User: How can a binder grip an exposed strand whose backbone needs hydrogen-bond partners and whose side chains mix acidic, basic and greasy groups? That is the problem at this site on a Flavobacterium lipoprotein.

The target is: MRPNNKHMKKTLSILILTVAVAIGCSSAKSTSKLSKAKDLSFEYSATTRGSSVNYVVTRDSIIQKENSRGEITTYKKPVDENDWNDLLTATEKVDLEKLSTIEPPSKKHQFDGAMGATLKITVNGKTYQTQTFDHGNPPEAIKAIIDNITVI

The starting minibinder is: QKKDFYLSKRRKEGGLVFEAKVEDGKLYFRARREDDDDAEFQLIEPEPFKDAFDFLNDDDDFFDDDDDPYVRFFKKFFKKFLKRFFRLLQ

Modelled complex:
Amino acid sequence: MRPNNKHMKKTLSILILTVAVAIGCSSAKSTSKLSKAKDLSFEYSATTRGSSVNYVVTRDSIIQKENSRGEITTYKKPVDENDWNDLLTATEKVDLEKLSTIEPPSKKHQFDGAMGATLKITVNGKTYQTQTFDHGNPPEAIKAIIDNITVI
Amino acid sequence: QKKDFYLSKRRKEGGLVFEAKVEDGKLYFRARREDDDDAEFQLIEPEPFKDAFDFLNDDDDFFDDDDDPYVRFFKKFFKKFLKRFFRLLQ
């Protein structure tokens, strides 16, 4: 007499699902490794002849500087916790040790006046940097980081 | 906090700096020489600028650069300041 095999399988499946939900809930509050890093900062620079723009983002602030033929505009504001966390989440998806090996998708900045851009990320005193890529056409691997920097 | 910001504009040569900041809902403005960090900010009430869409649409003042270069430089700064300020009010 083997009555309740289907009932047992449903009960076991419910138990497994319940455990998975509990594990998932606890991970939702995990602090990223980057949020604990000392000296975490981002610098996005784009340059052509006669013009440049530079963003520096730290936990405390974003500073944007533009230079247009010697006229320098500086914009600064605080970075709120949600924007900082979004930037960290985007950065955690990138292998910083390989940042310099990512090939730019285009190189129009070499010959048509497009701006050439780089991204630098400093973590615990070490600076990682991309190759130069076209401003507005970053490598896909870092596009989310740049979008988060420039939207702040 | 989200509405606070600082904006400045200067020439690389010549030493003139325009500065504006929004702190705790208050607007401050300063014009100074680059080496004069002691110049005071002037508190300006923001109410006149809440309807400043008309200021941004005054094309005669922003398209005519025959006037004093100092005024033209200030107009560039002020236009950038208003654009940032109104984005925060939305």
């Amino acid at each position: 007499m083997r009555p309740n095999n289907k009932h047992m399988k449903k009960t076991l499946s419910i138990l497994i699902l319940t455990v998975a939900v509990a594990i998932g809930c606890s991970s939702a509050k995990s602090t990223s490794k980057l949020s604990k890093a000392k000296d975490l900062s981002f610098e996005y620079s784009a340059t052509t002849r006669g013009s440049s723009v530079n963003y520096v983002v730290t936990r405390d602030s974003i500073i944007q500087k533009e230079n247009s033929r010697g006229e320098i505009t500086t914009y600064k504001k605080p970075v709120d916790e949600n924007d900082w966390n979004d930037l960290l989440t985007a950065t955690e998806k990138v292998d910083l040790e390989k940042l310099s090996t990512i090939e730019p998708p285009s190189k129009k900045h070499q010959f048509d006046g497009a701006m050439g851009a780089t991204l630098k990320i400093t973590v615990n005193g070490k600076t990682y940097q991309t190759q130069t890529f076209d401003h507005g056409n970053p490598p896909e691997a870092i596009k989310a980081i740049i979008d988060n920097i420039t939207v702040i | 906090q989200k509405k606070d910001f600082y904006l400045s504009k200067r020439r690389k040569e010549g030493g003139l700096v325009f500065e504006a900041k929004v702190e705790d809902g208050k607007l401050y403005f300063r014009a100074r020489r680059e080496d004069d960090d002691d110049a005071e900010f002037q508190l300006i009430e923001p109410e006149p600028f809440k309807d400043a869409f008309d200021f941004l649409n005054d094309d005669d003042d922003f398209f005519d650069d025959d006037d004093d270069p100092y005024v033209r430089f200030f107009k560039k700064f002020f236009k950038k300041f208003l654009k940032r300020f109104f984005r925060l009010l939305q």

Advisor: The binder lays its first strand along target G70 to K76, backbone to backbone, while its second helix reaches target Q64, E66 and E71. All structures and outcomes here are computed, not measured, with binding judged by scoring predicted complexes.

User: What does R to H at binder position 84 do?

Advisor: R84, on the second helix, hydrogen-bonds to target Q64 and rests against target Y75. The substitution is predicted to be harmless, with no gain, and is not kept. In a shifted pose, H retains only the Y75 contact, suggesting that the hydrogen bond is dispensable.

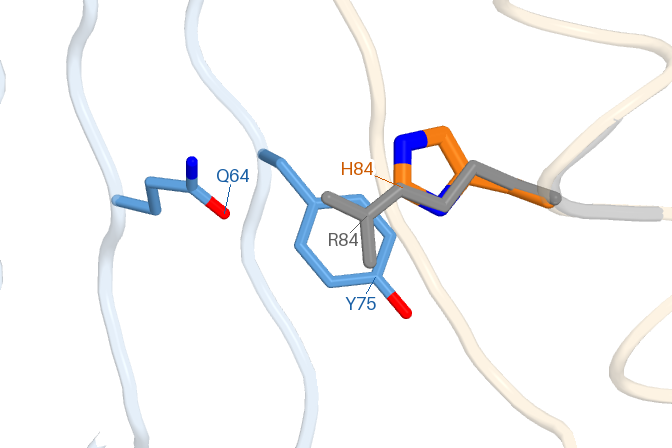
R to H at position 84, with the old side chain gray, the new one orange, and target Q64 and Y75 blue. Here and below, any dashes link polar atoms that lie close in one sampled model; the description keeps to bonds found in a majority of the models.

User: And K to V at position 12?

Advisor: This loop residue lies against target G70 and shares a backbone hydrogen bond with it. Predicted affinity decreases. The pose shifts, but V keeps both interactions and adds target I72, so the contacts do not explain the loss.

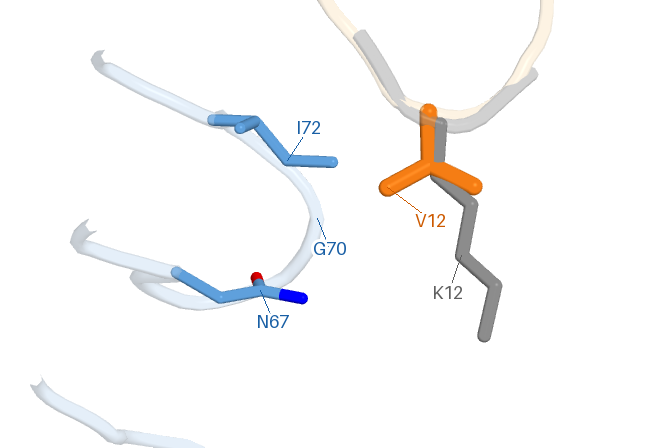
K to V at position 12, near target N67, G70 and I72.

User: What about Y to R at position 6, K to M at 9 and R to H at 11?

Advisor: On the first strand, Y6 pairs with and leans on target K76, while K9 hydrogen-bonds to target T73. Both K9 and loop residue R11 form salt bridges with target E71. This candidate comes out ahead in the prediction and becomes the parent.

The pose shifts: R6 keeps the backbone pairing, M9 lies against target E71, and H11 grazes target G70. Binder F5 gains target K77, binder K12 gains target E71, and binder R10 replaces K12 in bonding to G70. The new seating may outweigh the lost salt bridges, but no single substitution can be credited.

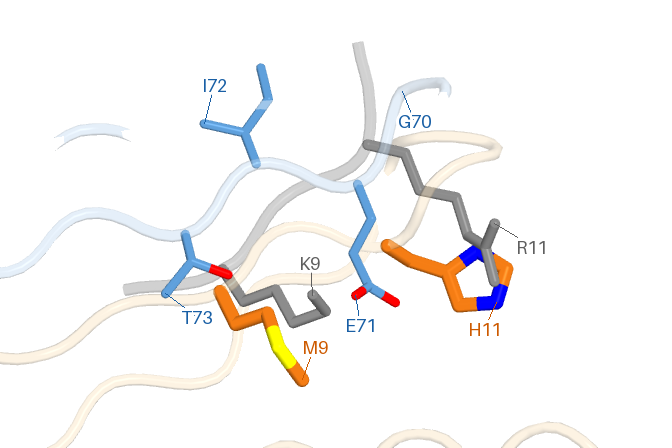
K to M at position 9 and R to H at 11, beside target G70 to T73.

User: Suppose it takes R to K at positions 6 and 10, plus R to D at 84?

Advisor: R6 pairs with target K76, R10 bonds to target G70 and I72, and R84 meets target Q64 and Y75. The combination is predicted to be very harmful. No reliable complex emerges, so the cause is unclear.

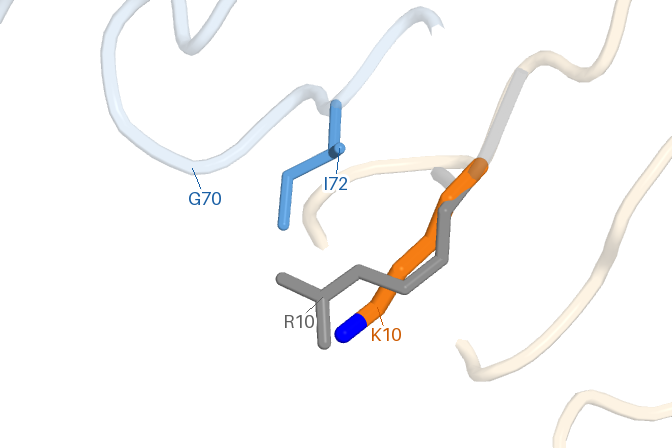
R to K at position 10, overlaid on the parent's pose near target G70 and I72.

User: What happens with F to Y at position 5?

Advisor: This strand residue sits against target Y75 and K77. Predicted affinity decreases sharply, and the binder cannot be placed with confidence. Perhaps the added hydroxyl is costly to bury without a partner.

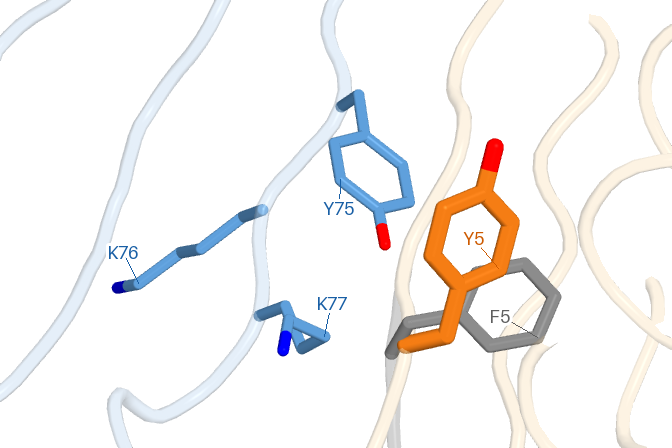
F to Y at position 5, overlaid on the parent's pose near target Y75 to K77.

User: How about L to M at position 7, M to Q at 9 and H to Y at 11?

Advisor: L7 contacts target Y75, M9 meets target E71, and H11 brushes target G70. The candidate is far inferior by the score. Its docking is too uncertain to show which substitution matters.

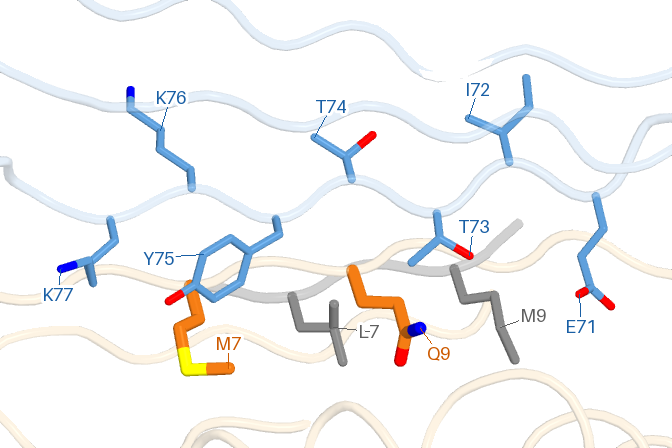
L to M at position 7 and M to Q at 9, overlaid on the parent's pose along target E71 to K77.

User: And R to F at position 87?

Advisor: R87, on the second helix, has no stable target contact in this parent. Predicted affinity is about unchanged, and the parent stays. F finds no steady partner either, which probably explains the tie, although binder F5 loses target K77.

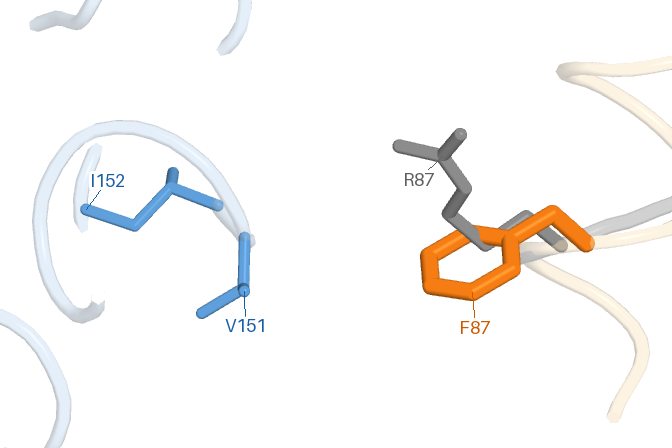
R to F at position 87, near target V151 and I152.

User: What does D to L at position 4 do?

Advisor: D4, in the loop before the first strand, rests on target P78. The substitution is predicted to diminish binding greatly, leaving no dependable pose. The acid may suit the neighbouring target K76 and K77, though it forms no modelled salt bridge.

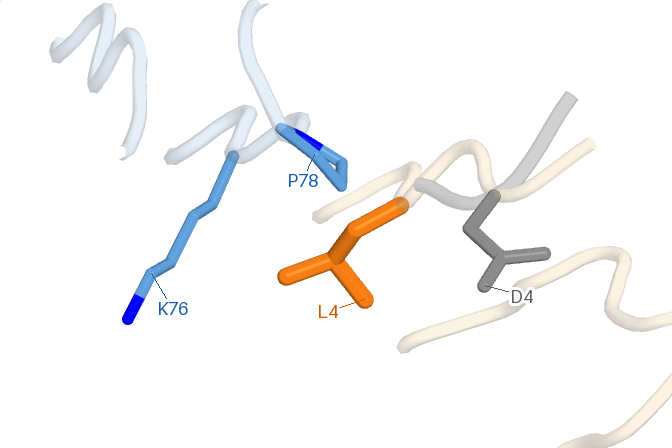
D to L at position 4, overlaid on the parent's pose near target K76 and P78.

User: And D to F at position 4?

Advisor: Replacing the same D beside target P78, this candidate comes out far behind in the prediction. Again the placement is uncertain, suggesting that hydrophobic bulk cannot stand in for a short acid.

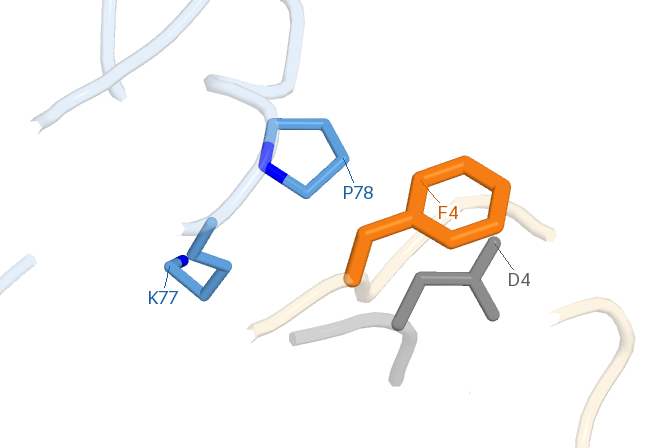
D to F at position 4, overlaid on the parent's pose near target K77 and P78.

User: What of K to N at position 2, D to E at 4 and M to F at 9?

Advisor: Loop residue K2 skims target D80, D4 touches target P78, and M9 touches target E71. Predicted affinity decreases steeply, with no trustworthy arrangement to inspect. Keeping the charge at position 4 is not enough here, but either accompanying substitution could be responsible.

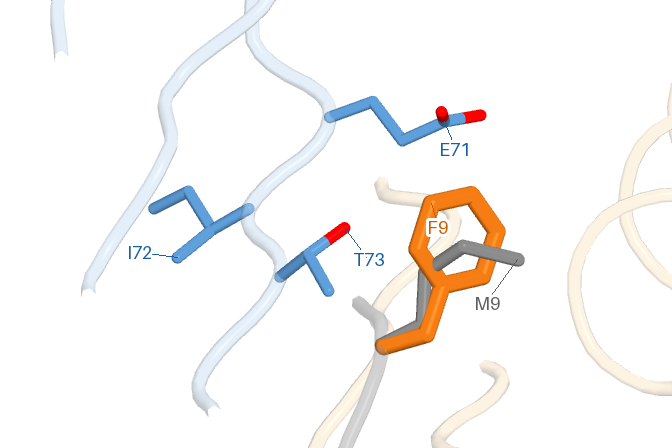
M to F at position 9, overlaid on the parent's pose near target E71 to T73.

User: How does R to E at position 6 fare?

Advisor: R6 pairs with target K76 through its backbone. The substitution is predicted to boost binding, and this candidate becomes the parent. E keeps that bond, the pose shifts, and binder L16, L27 and F29 gain target M1, V19 and M8, respectively. An acid probably suits the positive K76 better than R does, though no salt bridge appears and the distant gains have no obvious local explanation.

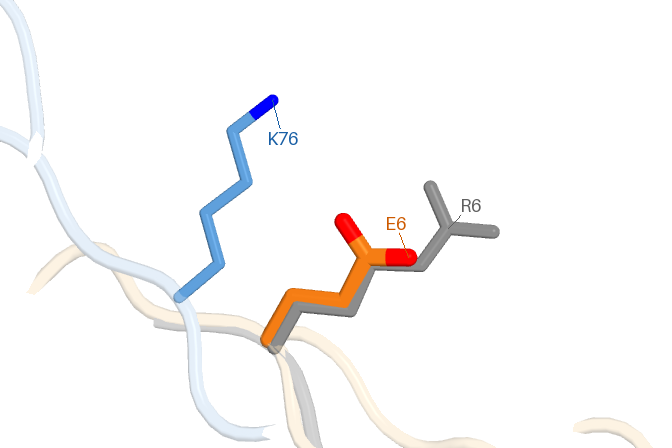
R to E at position 6 beside target K76, with the earlier binder overlaid on the new pose.

User: What about D to N at position 4, L to F at 7 and S to Y at 8?

Advisor: D4 meets target P78, L7 meets target Y75, and strand residue S8 pairs with the backbone of target T74. By the score, this candidate is far inferior. Those contacts persist, and F7 and Y8 add packing against target T73 and T74, respectively. However, the pose shifts and the contacts with target M1, M8 and V19 vanish, so extra bulk on the strand may compromise the wider fit.

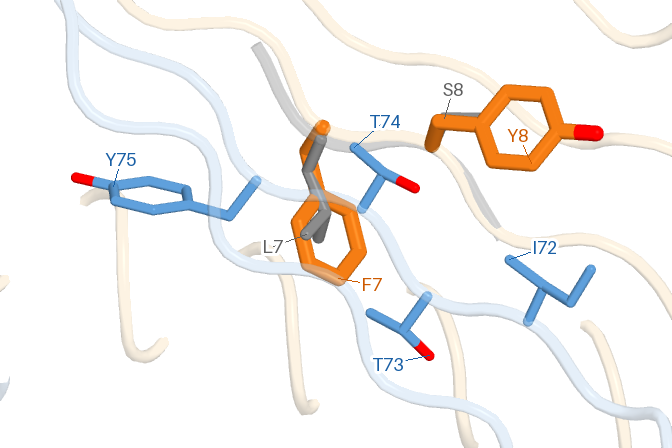
L to F at position 7 and S to Y at 8, along target I72 to Y75.

User: And A to S at position 52?

Advisor: A52, on the first helix, only grazes target L17. The candidate comes out about level in the prediction and is not kept. S grazes L17 too, while gains and losses elsewhere may cancel.

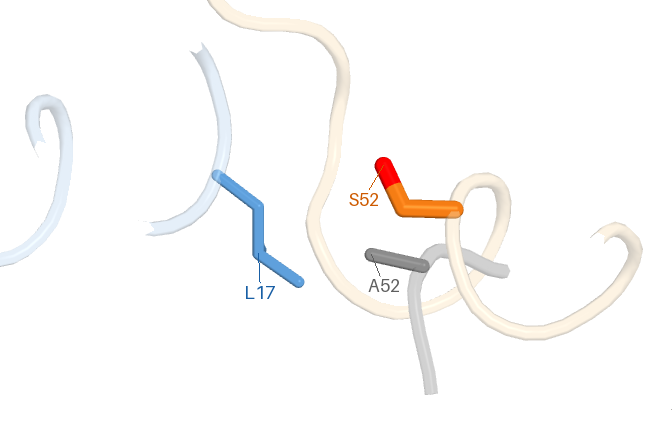
A to S at position 52, beside target L17.

User: What follows from S to Y at position 8, R to Q at 10 and R to F at 87?

Advisor: S8 pairs with target T74, and R10 bonds to target G70 and I72 while lying against the latter. In this parent, R87 hydrogen-bonds to the backbone of target T150 and V151 and rests on V151. The set is predicted to be harmful.

Y8 adds packing on target T74, but Q10 keeps only the backbone bond to target I72, and F87 has no stable partner. The pose shifts away from target M1, M8 and V19. Losing the arginines' reach and hydrogen bonds may contribute.

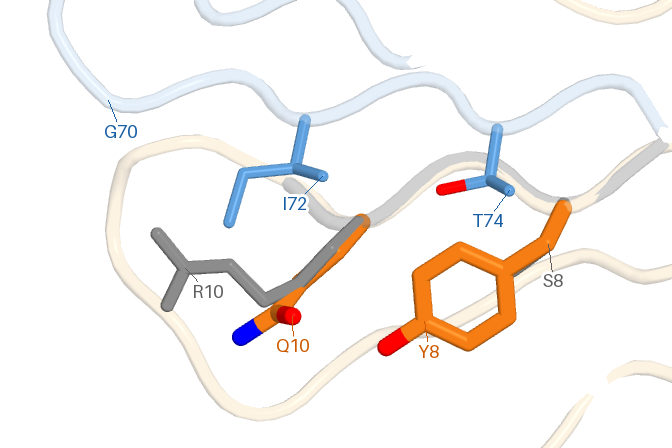
S to Y at position 8 and R to Q at 10, near target G70, I72 and T74.

User: And S to Y at position 8 and R to Q at 10, with A to G at 31?

Advisor: S8 and R10 start with those same contacts, and A31, on the third strand, lightly touches target P3 and M8. This candidate also comes out behind in the prediction. Y8 and Q10 behave as before, G31 makes no steady contact, and the shifted pose loses the same distant packing. The shared pair is the likely cause, though neither substitution appears alone.

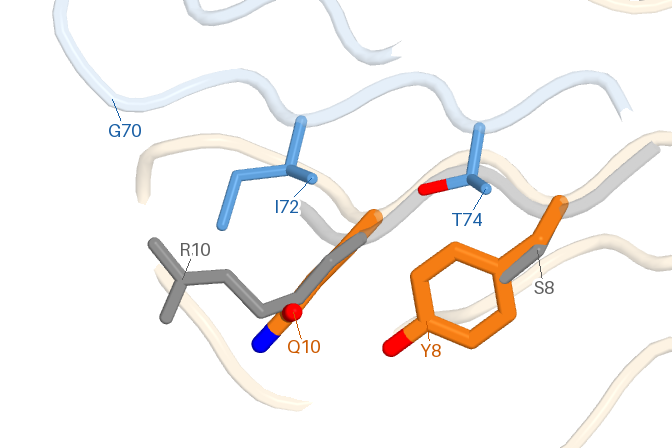
S to Y at position 8 and R to Q at 10, with target G70, I72 and T74.

User: Which design is best overall?

Advisor: It is the one carrying Y to E at position 6, K to M at 9 and R to H at 11, which is far superior to the start by the score and has a confidently predicted interface.

Its sequence is: QKKDFELSMRHKEGGLVFEAKVEDGKLYFRARREDDDDAEFQLIEPEPFKDAFDFLNDDDDFFDDDDDPYVRFFKKFFKKFLKRFFRLLQ

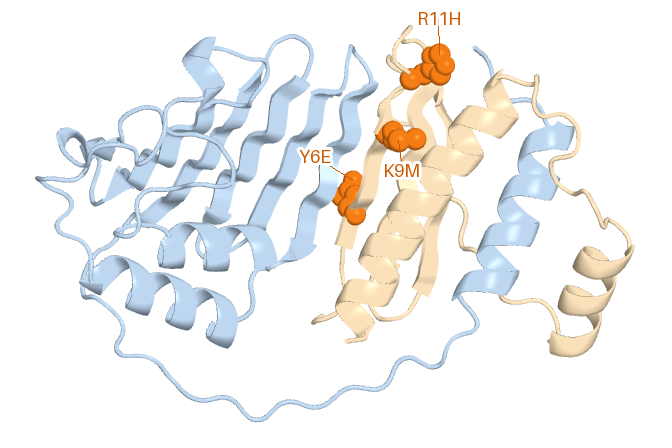
The whole final complex, with the target pale blue, the binder pale orange and the side chains that differ from the start as orange spheres.

User: What does this target want from a binder?

Advisor: The predictions favor a strand that pairs through binder positions 6, 8 and 10 with target K76, T74 and I72. They prefer a short acid at 4, F at 5 and an acid over R at 6. L7, a small S8, M9, a long basic R10 and H11 also fit, though that evidence comes from combined substitutions.

Beyond the strand, binder F29, F74, F78 and F81 cover the target's hydrophobic N-terminal helix, and binder K76 and K80 form salt bridges with target E71 and E66, all modelled contacts that no substitution tests directly. The predictions argue against greasy residues at 4, a hydroxyl on the ring at 5, V at 12, and combinations that gain packing on the strand while giving up contact with that helix.